# Nanobody substitutions against endoribonuclease YbeY

The target, endoribonuclease YbeY from the Parcubacteria group: MDAAAKRLRISYKKIKDEVLGKEYDLSLAFLSASEMRDVTIRTKNKDKVSNVLSFPLSKTSGEILICRKAAAPFSVGYLFIHGLFHLKGFKHGVRMETQERRILKQFKLRMHEQNSHRN

The starting nanobody, numbered sequentially rather than by an antibody scheme: QVQLQESGGGLVQPGSSLRLSCAASGFFLLGAQYHWVRQAPGKGPEWVSSIDGLGGTINYATSVKGRFSISRDNPSKTLYLQMNSLRPEDSAVYYCAASYTGLTPEELLSGGYRGQGTQVTVSS

All structures and binding effects described here were computed, and none was measured in an experiment.

1. The first step combined Q33Y in the binder's CDR1 loop with T101P in CDR3. Q33 lay against target R42, while T101 touched target E35 and hydrogen-bonded to D38. Computed binding went down sharply, and the starting design remained the parent sequence. The variant could not be placed reliably on the target. Proline lacks threonine's hydroxyl and restricts the backbone, and tyrosine adds bulk, so either could have contributed.

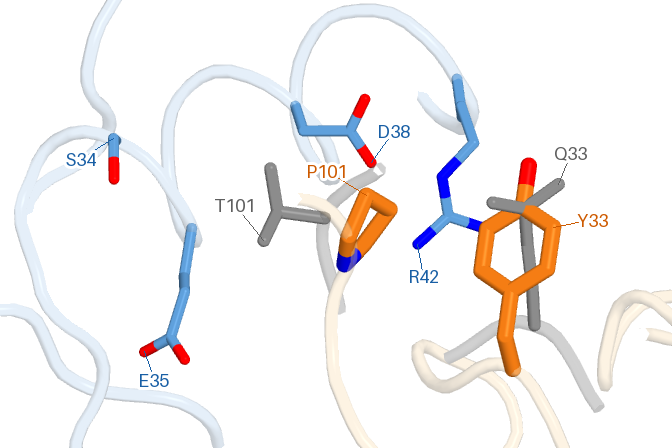
T101P and Q33Y near target S34, E35, D38 and R42, with old side chains in gray, new ones in orange and target residues in blue. Each close-up shows one of several predicted models, with close polar atoms joined by dashes; the text follows the consensus of the predictions, so the two can differ.

2. L29N changed a CDR1 leucine that only grazed target S27 and E63. The variant ranked lower and was dropped. Its modeled position on the target was uncertain. So little direct contact does not explain the loss, though the leucine may have supported the loop's shape in a way that a small polar residue could not.

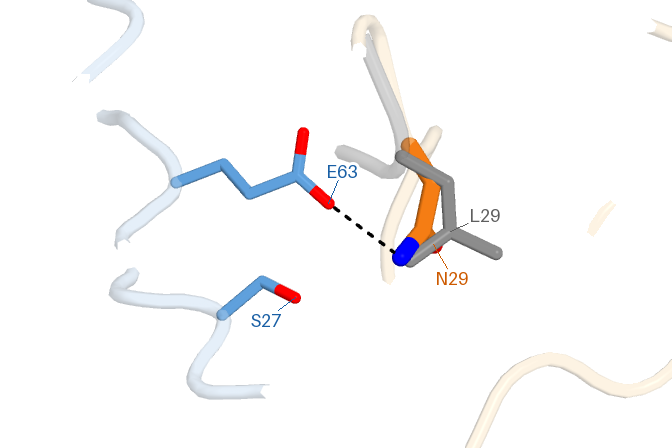
L29N beside target S27 and E63.

3. G31A in CDR1 came with G102R in CDR3. The backbone of G31 hydrogen-bonded to target R42 and E63, whereas G102 hardly reached target D38. Predicted affinity rose, and both substitutions entered the parent sequence. A31 kept the backbone bonds and added contact with target F55, while R102 stayed at the margin of D38. Nearby, binder F27 gained contact with target S27, and binder L30 with target E63. A methyl group filling a small space beside an aromatic ring is a plausible explanation, although neither substitution was tried alone.

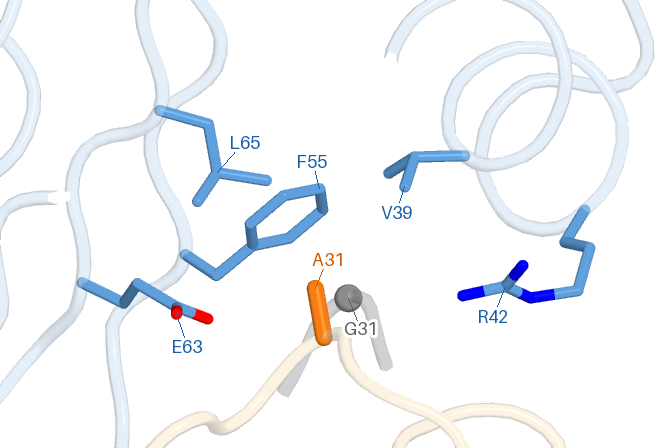
G31A among target V39, R42, F55, E63 and L65.

4. Next came F27H and A31Y, both in CDR1. F27 rested on target L26 and S27, and A31 sat against target F55 with its backbone bonded to R42 and E63. The pair was predicted to weaken binding greatly and was not kept. No dependable arrangement of the complex emerged. A space that suited alanine may have been too tight for tyrosine, but the histidine's share is unknown.

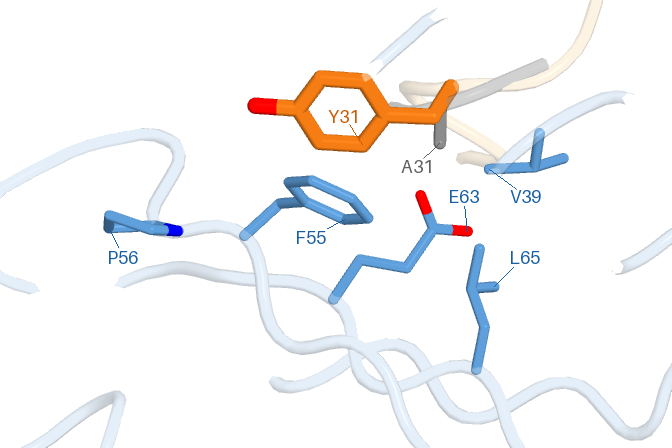
A31Y with target V39, F55, P56, E63 and L65.

5. This step paired A32S in CDR1 with Y100N in CDR3. A32 merely brushed target R42. Y100 lay against target A29, L31, E35, V39 and L65, hydrogen-bonded to E63, and bonded to R42 through its backbone. Predicted affinity fell steeply, leaving the parent sequence unchanged. The model gave no trustworthy placement for the variant. Asparagine is probably too short and polar to cover that largely hydrophobic patch, though the serine may also have mattered.

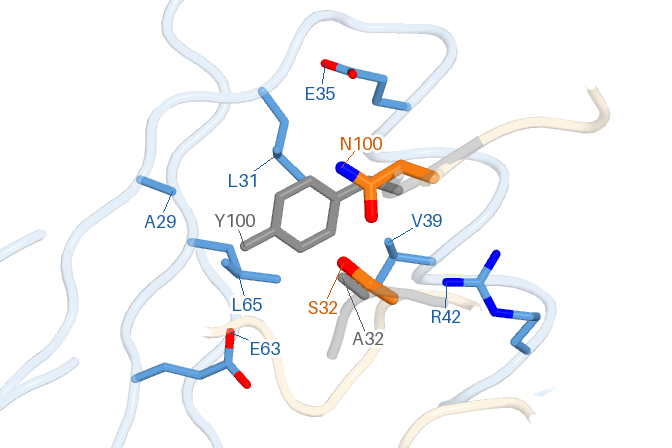
Y100N and A32S with target A29, L31, E35, V39, R42, E63 and L65.

6. F27L in CDR1 was combined with T101K in CDR3. F27 touched target L26 and S27, while T101 met target E35 and hydrogen-bonded to D38. Computed binding stayed about level, so the parent sequence was retained. L27 contacted target D25, L26, S27 and L57. K101 still lay along target E35 and D38, but its hydrogen bond went to S34. Binder L29 took over from L30 in packing against target E63, and framework N74 lost touch with target L57. Gains and losses may simply have canceled.

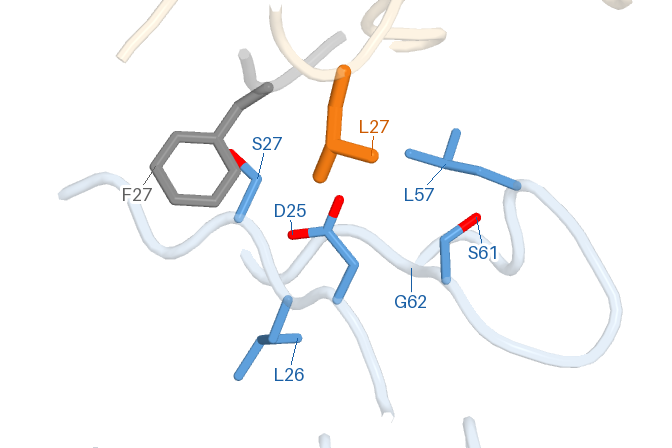
F27L near target D25, L26, S27 and L57, with the old binder laid onto the new pose.

7. L29R and L30R placed neighboring arginines in CDR1. L29 had only slight contact with target S27 and E63, while L30 nestled against target F55, L57 and E63 and bonded to E63 through its backbone. This variant ranked lower and was set aside. R29 hydrogen-bonded to target S27, and R30 stayed against target F55 and L57 while bonding to the backbone of P56. However, binder Y100 lost its hydrogen bond to target E63, framework K77 its salt bridge to target D25, and framework N74 its contact with target L57. The new bonds apparently did not repay those losses, or the likely cost of putting a charge on a hydrophobic surface.

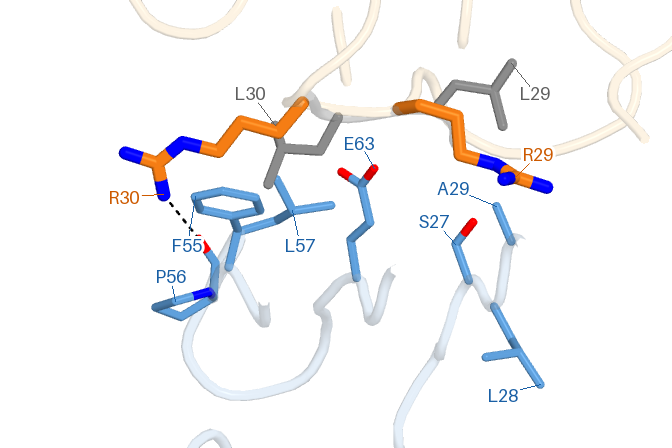
L30R and L29R with target S27, F55, P56, L57 and E63.

8. G53L in CDR2 was tried with T101P in CDR3. G53 had no consistent contact with the target, and T101 sat against target E35 and D38, hydrogen-bonding to the latter. Computed binding went far down, and the pair was discarded. As in step 1, a variant with proline at 101 had no well-defined place on the target. That cast suspicion on the proline, although replacing a glycine could also have strained CDR2.

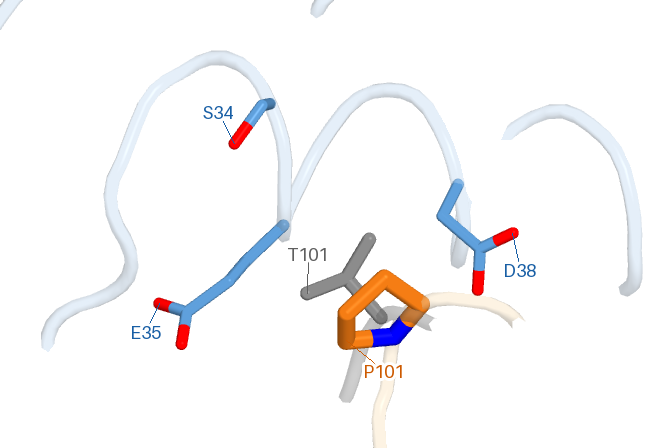
T101P beside target S34, E35 and D38.

9. Q33Y was made alone, replacing the CDR1 glutamine that leaned on target R42. It was predicted to weaken binding and was not carried forward. Y33 still touched R42, but binder L54 in CDR2 lost contact with target F55. The larger ring seemed to disturb a neighboring loop without gaining anything itself. The loss was milder than in step 1, hinting that the proline had added to the damage there, though the parent sequences differed.

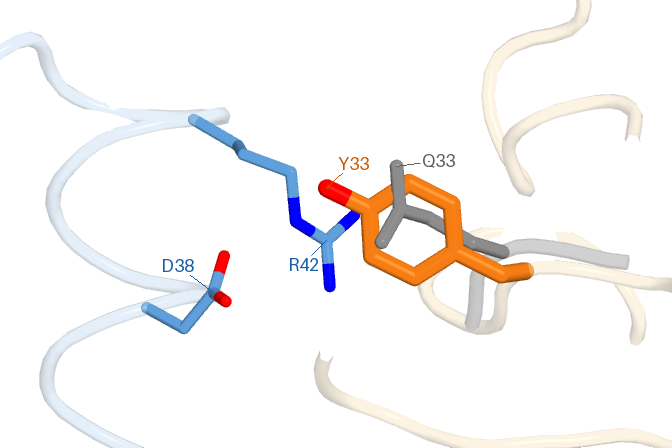
Q33Y next to target D38 and R42.

10. F27N and L29M changed CDR1 together. F27 lay against target L26 and S27, and L29 skimmed target S27 and E63. Computed binding went up, making this variant the parent sequence. N27 hydrogen-bonded to the backbone of target L28, M29 made only faint contact with target E63, and binder F28 gained contact with target L57. An amide is well suited to pairing with the exposed backbone of a strand, which may explain the gain, but this step could not separate it from the methionine's effect.

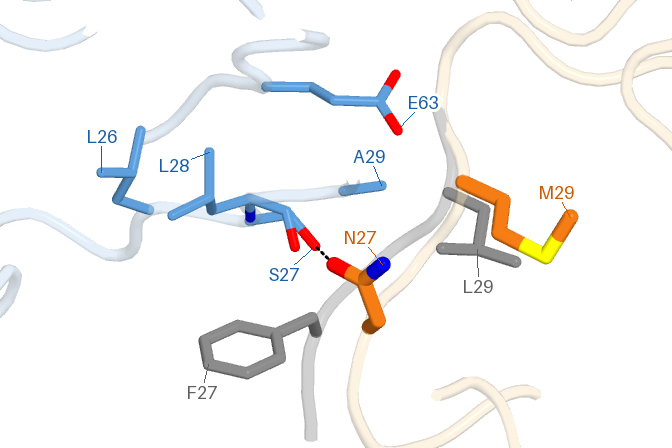
F27N and L29M with target L26, S27, L28, A29 and E63.

11. N27L replaced the CDR1 asparagine that bonded to the backbone of target L28. Predicted affinity fell, and N27 stayed. The leucine touched target S27, but the hydrogen bond was gone. Because the two side chains are similar in size and nothing else was substituted, the result suggested that a polar bond to this strand was worth more than nonpolar contact.

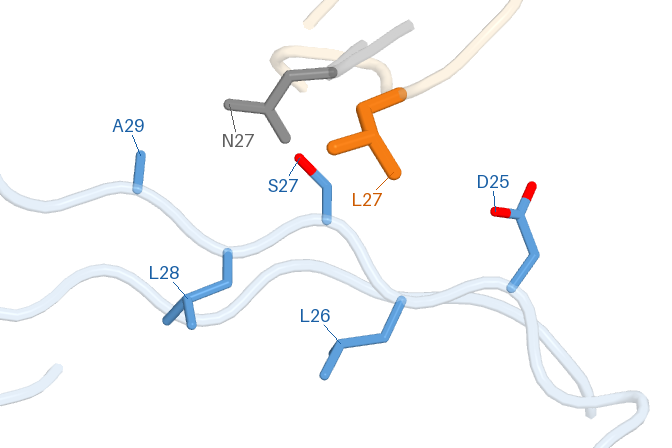
N27L alongside target D25, L26, S27, L28 and A29.

12. A31P altered the CDR1 alanine that touched target F55 and made backbone hydrogen bonds to target R42 and E63. The variant ranked lower, so alanine was kept. P31 contacted target V39, F55 and L65 and held the bond to R42, but lost the one to E63. Proline has no backbone NH to donate, and the added hydrophobic contact apparently could not compensate.

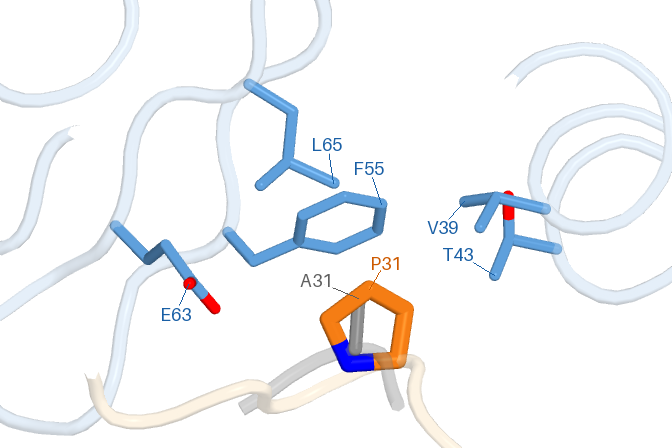
A31P among target V39, T43, F55, E63 and L65.

13. T101K was made alone in CDR3, where the threonine touched target E35 and hydrogen-bonded to D38. The substitution was predicted to strengthen binding and joined the parent sequence. K101 stretched along target S34, E35 and D38 and hydrogen-bonded to S34. A long, positive side chain plausibly suited this acidic helix face, although no salt bridge was seen. In step 6, the accompanying F27L or the different parent sequence may have masked the benefit.

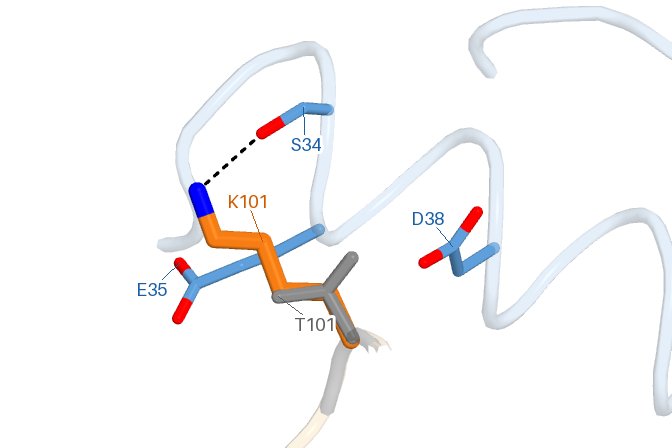
T101K beside target S34, E35 and D38.

14. Y100T and K101L changed adjacent CDR3 residues. Y100 covered target L31, E35, V39 and L65 and bonded to R42 and E63, while K101 lay along target S34, E35 and D38. The variant ranked far lower and was dropped. Its binding geometry could not be settled. Threonine lacks the ring's reach and leucine lacks the lysine's charge, so both may have cost something.

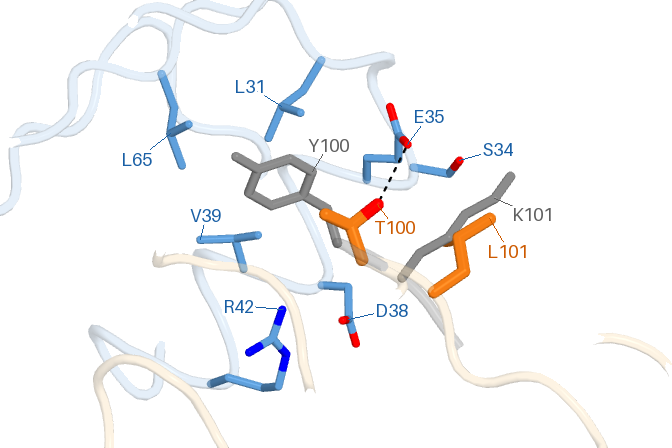
Y100T and K101L with target L31, S34, E35, D38, V39, R42 and L65.

15. Y100T was then paired with D52L in CDR2. D52 had only glancing contact with target R42, while Y100 spanned target L31, V39 and L65 and bonded to R42 and E63. Predicted affinity fell by a wide margin, and the parent sequence stood. No reliable complex was obtained even with K101 present. That pointed toward the missing tyrosine, although removing a negative charge near target R42 may also have hurt.

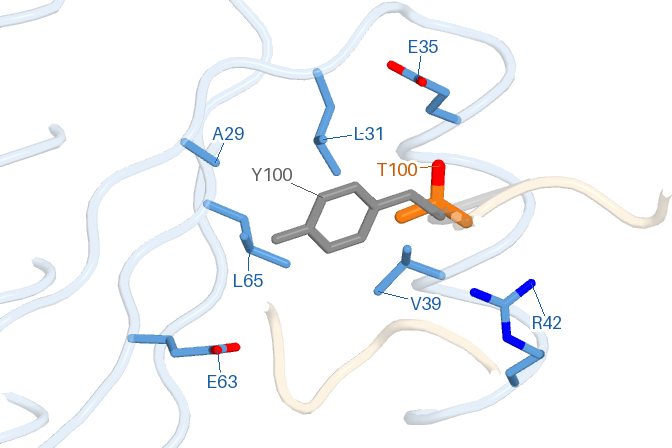
Y100T with target A29, L31, E35, V39, R42, E63 and L65.

16. A32H in CDR1 came with K101P in CDR3. A32 scarcely met target R42, and K101 hydrogen-bonded to target S34 while touching E35 and D38. Computed binding went down heavily, and neither substitution was kept. The binder's placement was too uncertain to read contacts from. Proline removed the lysine's charge and may have bent CDR3, while histidine may have crowded CDR1.

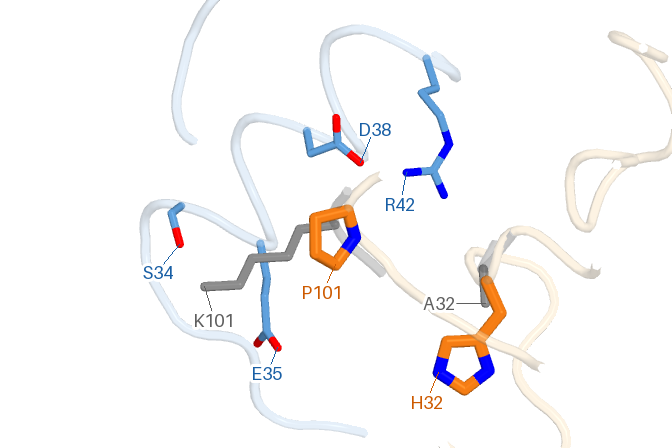
K101P and A32H near target S34, E35, D38 and R42.

17. A32Q in CDR1 was combined with Y100K in CDR3. A32 sat at the fringe of target R42, and Y100 lay over target L31, E35, V39 and L65 with a hydrogen bond to E63. The pair was predicted to weaken binding severely and was set aside. It yielded no convincing fit to the target. Despite the nearby target glutamates, a flexible lysine probably could not replace a broad aromatic ring, though the glutamine's effect was not isolated.

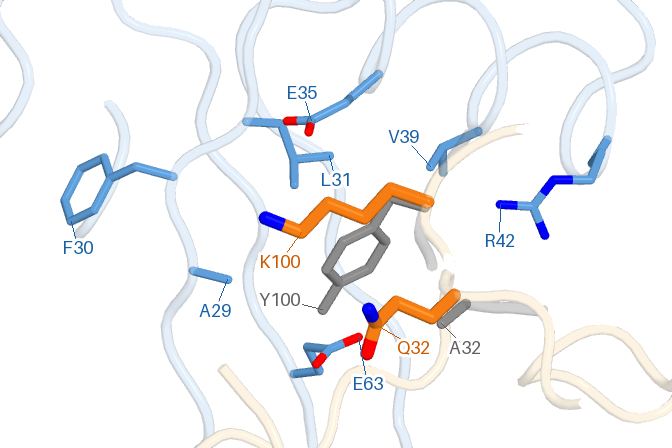
Y100K and A32Q with target A29, L31, E35, V39, R42 and E63.

18. D52G in CDR2 accompanied Y100S in CDR3. D52 only just reached target R42, whereas Y100 rested on target L31, E35, V39 and L65 and bonded to R42 and E63. The variant ranked much lower, leaving the parent sequence in place. Its position on the target was unresolved. Serine retains a hydroxyl but is probably too short to reach E63 or cover the hydrophobic patch, and glycine may have loosened CDR2.

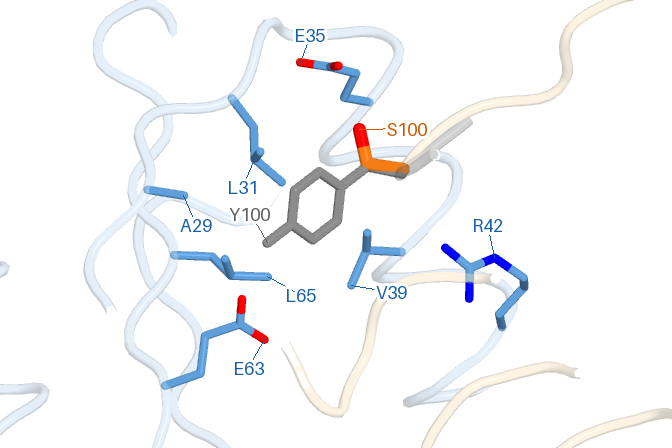
Y100S near target L31, E35, V39, R42, E63 and L65, with the variant laid onto the earlier design's pose.

The best design in the series carried F27N, L29M, G31A, T101K and G102R. It ranked far higher than the start, and its interface was predicted with confidence.

Its sequence: QVQLQESGGGLVQPGSSLRLSCAASGNFMLAAQYHWVRQAPGKGPEWVSSIDGLGGTINYATSVKGRFSISRDNPSKTLYLQMNSLRPEDSAVYYCAASYKRLTPEELLSGGYRGQGTQVTVSS

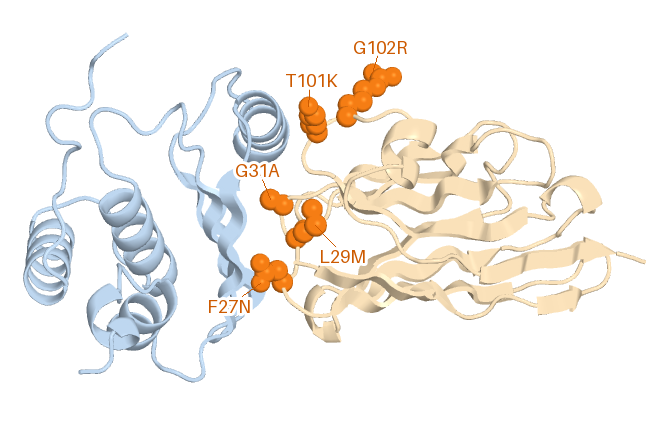
The whole final complex, with the target in pale blue, the binder in pale orange and side chains that differ from the start as orange spheres.

The predictions favored a binder that met the target's strands with CDR1 and its neighboring helix with CDR3. In CDR1, that meant asparagine at 27 to bond with the backbone of target L28, and a small residue at 31 that could touch target F55 while keeping backbone bonds to R42 and E63. Hydrophobic F28 and L30, joined by L54 from CDR2, covered target F55 and L57, although F28 and L54 were never varied. Binder position 29 fared best with leucine or methionine despite little contact, and glutamine was preferred to tyrosine at 33.

In CDR3, the predictions favored tyrosine at 100, lying across target L31, V39 and L65 and hydrogen-bonding to E63, followed by lysine at 101 along the acidic helix. Binder R102 made a backbone bond to target D38 in the final model, but the value of its side chain was not established.

Every variant that replaced Y100, put proline at 101 or enlarged A32 ranked far lower, as did the one with tyrosine at 31. Each carried a second substitution, so these are risks to avoid whose individual costs remain unknown. Proline at 31 and paired arginines at 29 and 30 were also disfavored, even though they added contacts. Both cost a hydrogen bond to target E63, which suggests preserving those bonds before reaching for new contacts.